# Fitting a nanobody to a DUF982 domain-containing protein

The nanobody covers a mostly helical surface of its target, a DUF982 domain-containing protein from the Rhizobium/Agrobacterium group. The patch mixes nonpolar side chains with histidines and charged residues, and it extends into the adjoining loops.

Target sequence: MPSTTRWMPPVKIGNASIIGPLEAHHFMMKRWPHVKGAKFALAHMAILAALDGRQTSQEARASFDRAVKEACLN

Starting nanobody: QVQLVETGGGLVQPGGSLKLSCAASGSISSGLYTGWYRQAPGKQRELVATMMGGGITASEDSVKGRFTISRDNAKNTVYLQMNSLKPEDTAVYYCNAIFMRGGWRQYWGQGTQVTVSS

Computed backbone of the complex, before any changes:
């Protein structure tokens, strides 16, 4: 399942290491700052698509990395 | 179960405008995302614009500044205002909604054709 695919390398957010789309989804739902930008929405859509097998895990990683930069979490 | 029905597609000249509507049979205000995708012949379905439940919107760069997504919660309808249309906007446009209820669930409309041609 796409939910077990690991990102190489993980995306670093402070001390956290986000290792794949499922972990990214949970981080976005529970630990993201209250103010969200457009890249957050695009990344979340890509992550959910990857978890459904409609986009690659690497496409989701790229989009997630852009959202992390937008939010200054890197 | 949510059903989505798109209307408002058609033939329009370059530079013209269209407003697409997506009427939902269930509440979309509780949705995580509502939005629009498009698919040209021989191409992958691509995101055009989406709206979070809280009202934050995002769109692909190719339509930024030309297309605007909006929502009317009382009518349970999401809209795509398309301005300055170009031939490369020709595609079938699909409405999409994503909900988080014990997991994520996705719903798609049947699509509406938009053709931009002289």
């Amino acid at each position: 399942m796409p939910s077990t695919t690991r990102w190489m390398p993980p995306v670093k957010i402070g001390n956290a290491s986000i290792i794949g789309p499922l972990e990214a989804h949970h981080f976005m739902m529970k630990r993201w700052p209250h103010v969200k930008g457009a890249k957050f929405a695009l990344a979340h859509m890509a992550i959910l698509a990857a978890l459904d097998g409609r986009q690659t895990s690497q496409e989701a990683r790229a989009s997630f990395d852009r959202a992390v930069k937008e939010a200054c979490l890197n | 179960q949510v059903q989505l029905v798109e209307t408002g597609g058609g033939l329009v000249q370059p530079g013209g405008s269209l407003k697409l509507s997506c009427a939902a049979s269930g509440s979309i205000s509780s949705g995580l995302y509502t939005g629009w995708y498009r698919q040209a012949p021989g191409k992958q379905r691509e995101l055009v614009a989406t709206m979070m439940g809280g009202g934050i919107t995002a769109s692909e760069d190719s339509v930024k500044g030309r297309f605007t997504i909006s929502r009317d919660n009382a009518k349970n309808t999401v809209y795509l205002q398309m301005n300055s249309l170009k031939p490369e906007d020709t595609a079938v446009y699909y409405c999409n909604a994503i909900f988080m209820r014990g997991g994520w669930r996705q719903y798609w409309g049947q699509g509406t054709q938009v053709t931009v041609s002289s």

All structures and outcomes here are computed rather than measured, so real binding may differ. Residues are numbered sequentially along each chain, not by an antibody scheme.

The binder meets the target through its three variable loops, CDR1 to CDR3, and part of its framework. Each round makes one mutation in the baseline, meaning the best design so far, and only an improvement is carried forward.

## Round 1: Aspartate in place of Thr50

The binder's Thr50, in CDR2, rests against target Met45. Is the aspartate variant a weaker or stronger partner for the target?

Prediction: Much weaker, it appears.

No reliable bound arrangement emerges. A likely reason is the cost of stripping water from a charged group beside nonpolar methionine.

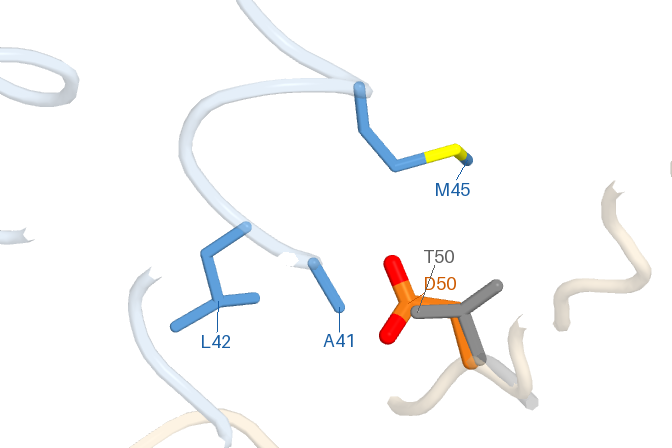
Aspartate (orange) in place of Thr50 (gray), laid onto the earlier pose, with target Ala41, Leu42 and Met45 in blue. These views use one predicted model apiece and draw its polar contacts as dashes; the text goes by what most predictions agree on, which may be fewer bonds.

## Round 2: Valine in place of Ile56

Ile56, in the binder's CDR2, only grazes target Lys36 and Gly37. Is valine a gain, a loss, or neutral for binding?

Prediction: A gain. Val56 joins the baseline.

Valine sits against target Gly37, and binder Met52 picks up target Lys36. The shorter side chain may let CDR2 settle closer to this target loop.

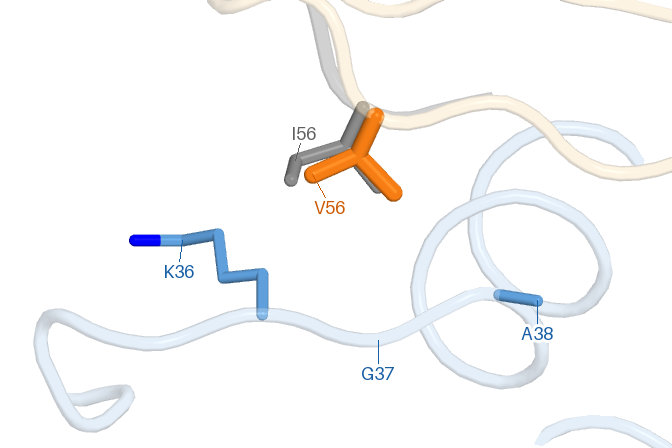
Valine in place of Ile56, with target Lys36, Gly37 and Ala38.

## Round 3: Valine in place of Tyr33

The binder's Tyr33, in CDR1, lies against target Ala41, His44 and Met45 and hydrogen-bonds to His44. Which binds more strongly, the valine variant or the baseline?

Prediction: The baseline, by a wide computed margin.

The variant cannot be placed on the target with confidence. Valine probably falls short of the surface the ring covers, and its side chain cannot hydrogen-bond.

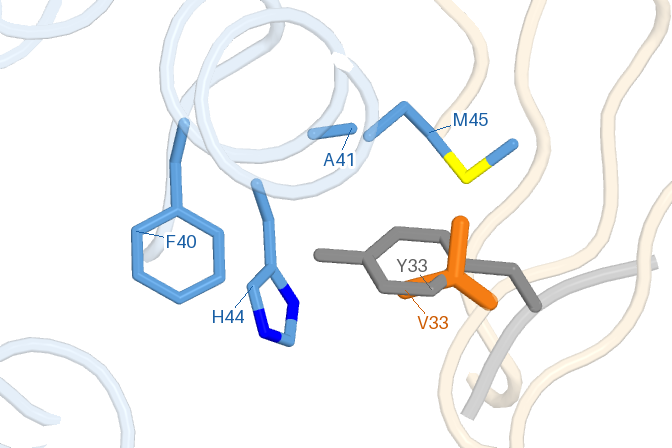
Valine in place of Tyr33, with target Phe40, Ala41, His44 and Met45.

## Round 4: Serine in place of Gly54

Consider serine in place of the binder's Gly54, a CDR2 residue with no lasting target contact. Does it raise, lower, or preserve binding?

Prediction: It raises it. Ser54 joins Val56 in the baseline.

Serine makes no lasting contact either, so contacts do not explain the gain. Being less flexible than glycine, it might steady the loop.

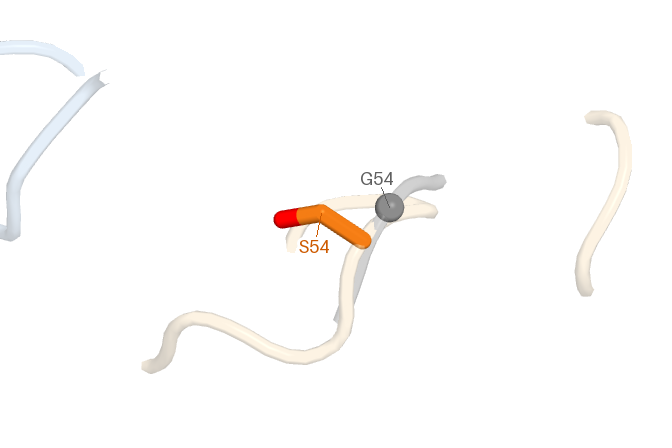
Serine in place of Gly54, with no target residue near enough to draw.

## Round 5: Serine in place of Gly53

Next door in CDR2, the binder's Gly53 also lacks a consistent target contact. Is serine likely to make the binder stickier?

Prediction: No, likely about unchanged. Gly53 stays.

The new side chain finds no steady partner on the target. Whatever serine offers at position 54 does not seem to transfer to its neighbor.

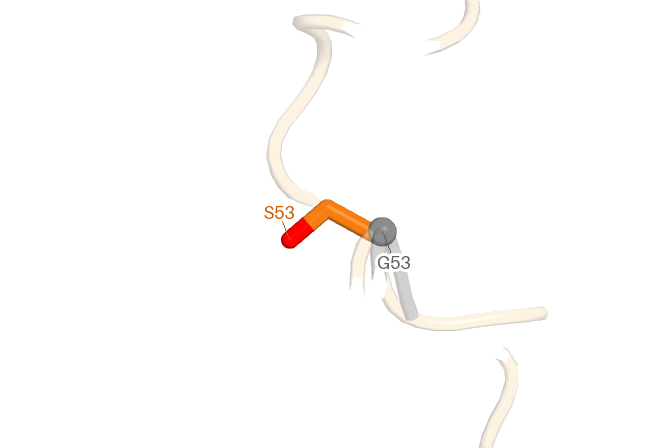
Serine in place of Gly53, with no target residue close enough to show.

## Round 6: Leucine in place of Ala58

The binder's Ala58, in CDR2, nestles against target Ala38 and Leu42. Is leucine an upgrade?

Prediction: No, a downgrade.

The binder shifts, and leucine meets target Lys36, Gly37 and Phe40 instead. Binder Leu47 trades target Met45 for Ala38 and Leu42, and binder Glu60 reaches Ala38. Binder Leu32 and Met52 lose target Met29 and Lys36, respectively. Leucine seems too large for alanine's niche.

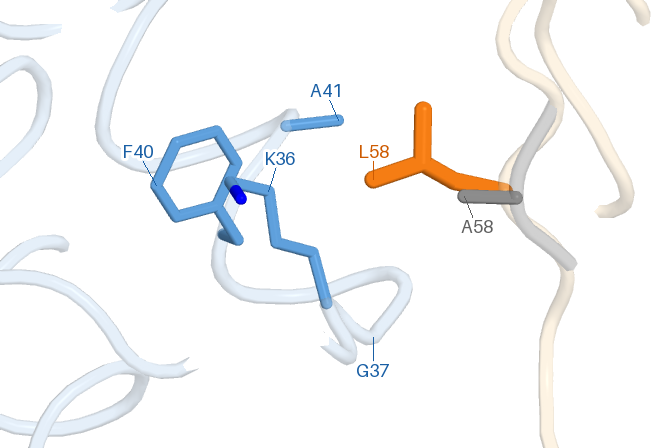
Leucine in place of Ala58, with the old binder laid onto the new pose beside target Lys36, Gly37, Phe40 and Ala41.

## Round 7: Isoleucine in place of Thr50

In the current baseline, binder Thr50 only brushes target Ala41 and Met45. Is the isoleucine variant a weaker or stronger partner?

Prediction: Apparently neither. Thr50 stays.

Isoleucine presses on target Met45, and binder Trp104 gains target Met29 and His44. Meanwhile binder Leu32, Ile98 and Met100 lose target Met29, Leu48 and His25, respectively. An uncharged side chain branched like threonine seems to fit, with gains and losses perhaps cancelling.

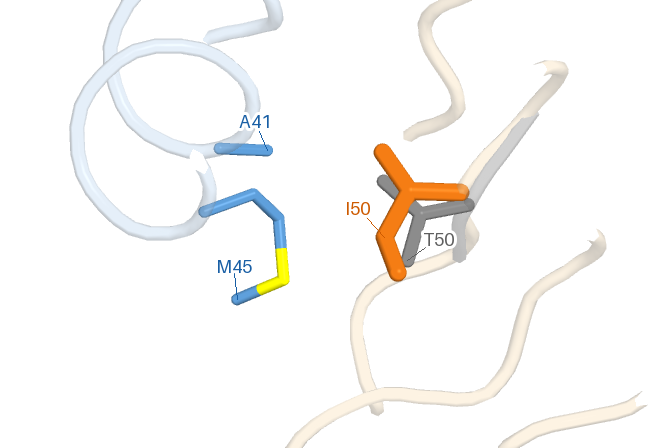
Isoleucine in place of Thr50, with target Ala41 and Met45.

## Round 8: Isoleucine in place of Leu32

The binder's Leu32, in CDR1, leans on target Met29. Would you label isoleucine a gain, a loss, or neutral for binding?

Prediction: Neutral. The baseline is unchanged.

Isoleucine gives up Met29 and just skims target His44. This suggests that the Met29 contact contributes little from this position.

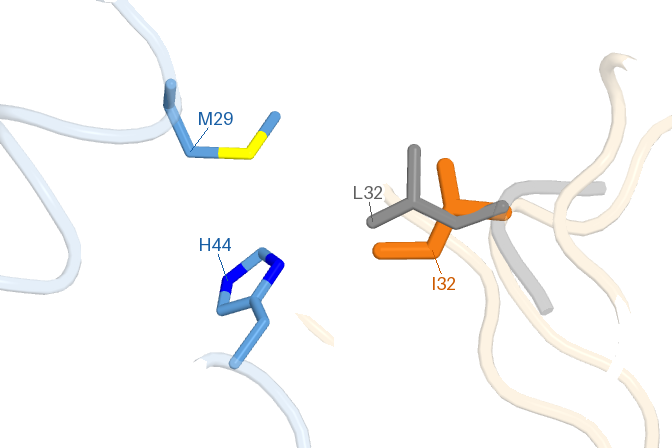
Isoleucine in place of Leu32, with target Met29 and His44.

## Round 9: Isoleucine in place of Met52

The binder's Met52, in CDR2, lies across target Lys36, Phe40 and Ala41. Rank the isoleucine variant against the baseline: which binds more strongly?

Prediction: The baseline is expected to bind far more strongly.

Isoleucine keeps only Phe40, and the binder moves. Binder Trp104 gains target Asp52, but binder Leu32, Ala58 and Ile98 lose target Met29, Ala38 and Leu48, respectively. Methionine's long, flexible chain probably follows a contour that a shorter, branched one cannot.

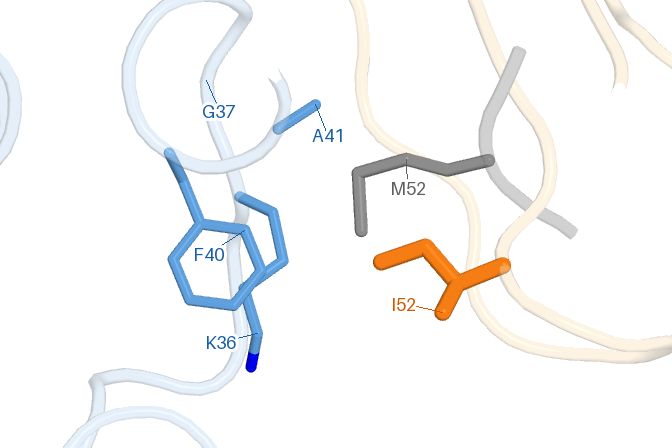
Isoleucine in place of Met52, with target Lys36, Gly37, Phe40 and Ala41.

## Round 10: Asparagine in place of Tyr33

Consider asparagine in place of binder Tyr33, which covers target Ala41, His44 and Met45 and hydrogen-bonds to the histidine. Does it raise, lower, or preserve binding?

Prediction: It lowers it sharply.

The modelled complex is too uncertain to show contacts. Asparagine can form hydrogen bonds, but presumably lacks the reach and broad face needed here.

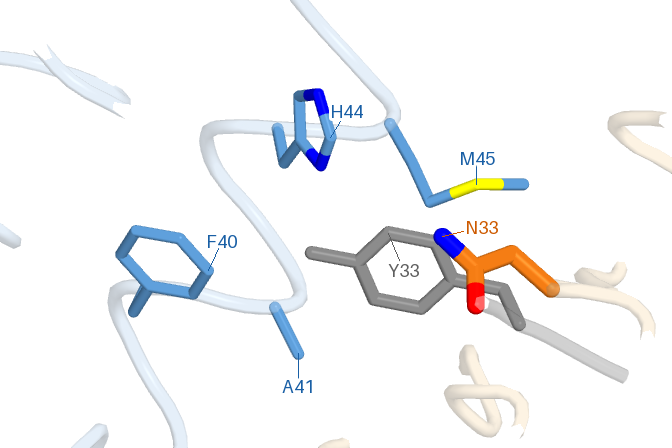
Asparagine in place of Tyr33, with target Phe40, Ala41, His44 and Met45.

## Round 11: Arginine in place of Ala58

Binder Ala58 touches target Ala38 and Leu42. Is arginine likely to make the binder stickier?

Prediction: No, likely much less sticky.

No dependable pose results. Arginine probably crowds the site, and its positive charge may be unwelcome near target Lys39.

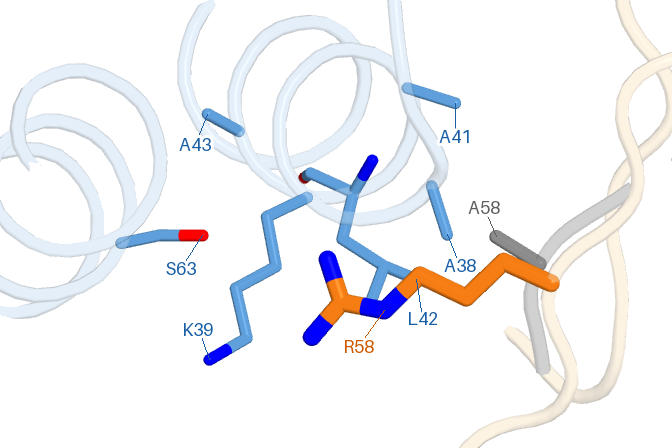
Arginine in place of Ala58, laid onto the earlier pose, with target residues including Ala38, Lys39 and Leu42.

## Round 12: Arginine in place of Tyr33

Binder Tyr33 combines packing against target Ala41, His44 and Met45 with a hydrogen bond to His44. Is arginine an upgrade?

Prediction: No, a steep downgrade.

The binder's placement becomes uncertain. Arginine has length and hydrogen-bond donors, but a flexible, charged chain seems a poor substitute for a ring on this largely nonpolar spot.

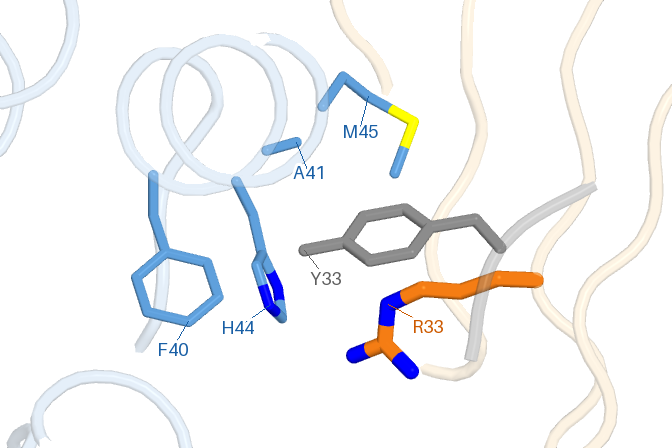
Arginine in place of Tyr33, laid onto the earlier pose, with target Phe40, Ala41, His44 and Met45.

## Round 13: Tyrosine in place of Thr50

Binder Thr50 makes only glancing contact with target Ala41 and Met45. Is the tyrosine variant a weaker or stronger partner?

Prediction: Far weaker, it appears.

The variant has no well-defined position on the target. Since isoleucine is tolerated, the ring's bulk is the likely problem: light contact need not mean much spare room.

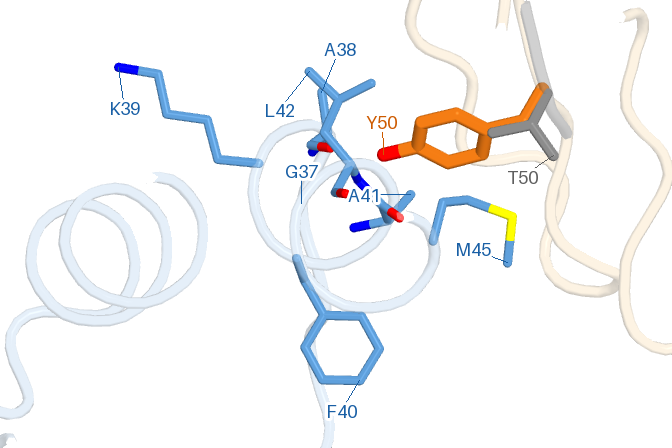
Tyrosine in place of Thr50, laid onto the earlier pose, with target Gly37 through Leu42 and Met45.

## Round 14: Aspartate in place of Leu32

Binder Leu32 makes a nonpolar contact with target Met29. Does aspartate count as a gain, a loss, or neutral for binding?

Prediction: A large gain. Asp32 joins Ser54 and Val56 in the baseline.

Aspartate itself has no persistent target contact. However, binder Thr50 now settles on target Met45, and binder Met100 gains target His44 and Leu48. Unlike leucine or isoleucine, aspartate may turn toward water and let neighboring loops seat better, though the contacts do not establish this.

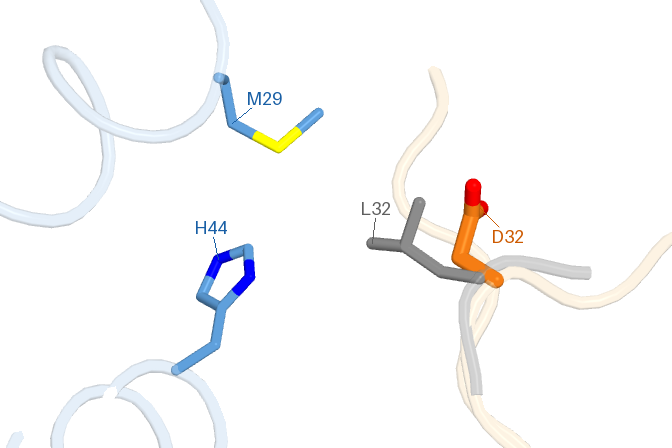
Aspartate in place of Leu32, with target Met29 and His44.

## Round 15: Isoleucine in place of Tyr33

In the new baseline, binder Tyr33 retains its contacts with target Ala41, His44 and Met45, hydrogen bond included. Which binds more strongly, the isoleucine variant or the baseline?

Prediction: The baseline is modelled as much stronger.

No trustworthy complex emerges. As with valine, nonpolar character alone seems unable to replace the ring and its hydroxyl.

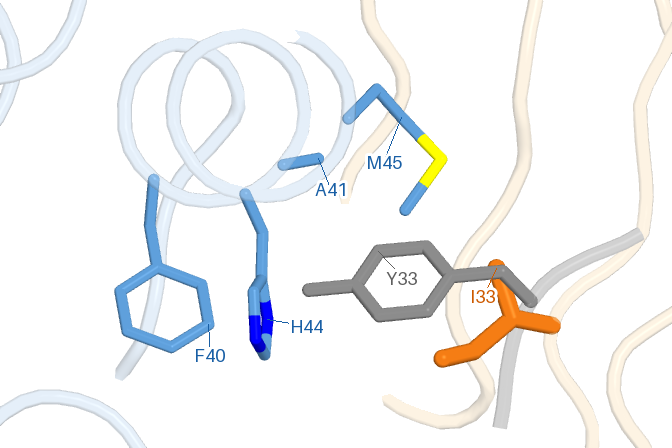
Isoleucine in place of Tyr33, laid onto the earlier pose, with target Phe40, Ala41, His44 and Met45.

## Round 16: Methionine in place of Tyr33

Consider methionine where binder Tyr33 spans target Ala41, His44 and Met45. Does it raise, lower, or preserve binding?

Prediction: It lowers it greatly.

The bound geometry is again unresolved. Methionine reaches farther than isoleucine, but likely reproduces neither the flat packing surface nor the hydrogen bond to His44.

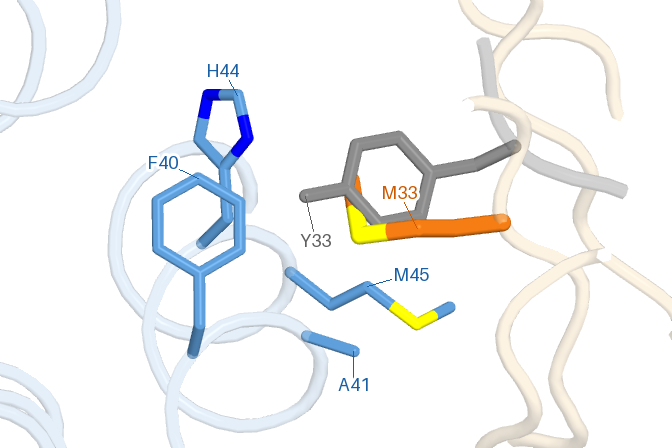
Methionine in place of Tyr33, with target Phe40, Ala41, His44 and Met45.

## Round 17: Phenylalanine in place of Ala58

Binder Ala58 still sits against the nonpolar target residues Ala38 and Leu42. Is phenylalanine likely to make the binder stickier?

Prediction: No, likely far less sticky.

The variant finds no convincing fit. Leucine, arginine and phenylalanine differ in chemistry but are all much larger than alanine, which points to limited space.

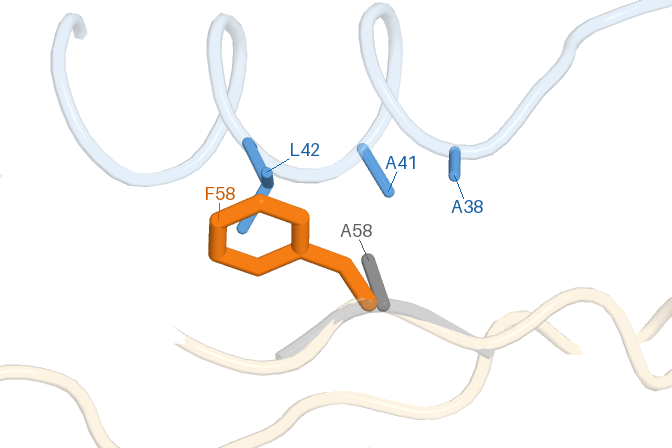
Phenylalanine in place of Ala58, laid onto the earlier pose, with target Ala38, Ala41 and Leu42.

## The final design and what the target wants

The best design carries aspartate in place of Leu32, serine in place of Gly54 and valine in place of Ile56. It is predicted to be far better than the start, and its interface is modelled with confidence.

Final nanobody: QVQLVETGGGLVQPGGSLKLSCAASGSISSGDYTGWYRQAPGKQRELVATMMGSGVTASEDSVKGRFTISRDNAKNTVYLQMNSLKPEDTAVYYCNAIFMRGGWRQYWGQGTQVTVSS

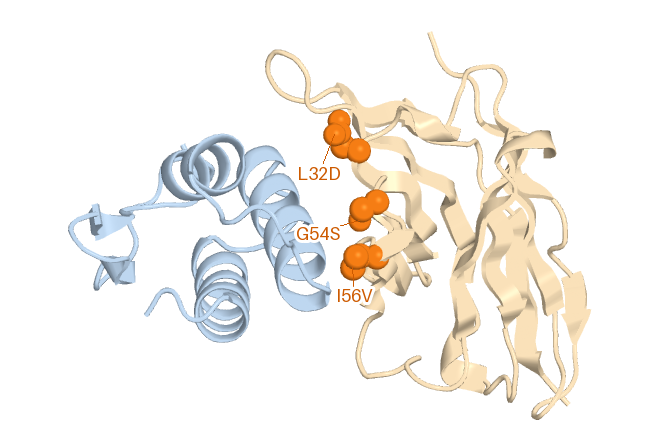
The final complex, with the target pale blue, the binder pale orange and the side chains that differ from the start as orange spheres.

The predictions favor a binder that fits closely along the target helix from Ala38 to Leu48. At binder position 33 they favor tyrosine, whose ring covers target Ala41, His44 and Met45 while it hydrogen-bonds to His44. At 52 they prefer flexible methionine, reaching target Lys36, Phe40 and Ala41. Position 58 suits a small alanine against target Ala38 and Leu42, and position 50 a modest, uncharged threonine or isoleucine beside target Met45.

In CDR3, the binder's Ile98, Met100 and Trp104 gather around target Leu48, and its Gln106 hydrogen-bonds to target Asp52. In the framework, Leu47 touches target Met45, while Lys64 lies near target Lys39, a possible repulsion. None of these positions is mutated, so their preferences remain untested.

The predicted gains come from positions with little direct contact: aspartate at 32, serine at 54 and the shorter valine at 56. The predictions favor adjusting such edges while avoiding a replacement for Tyr33, isoleucine at 52, bulk at 58, and a negative charge or large ring at 50.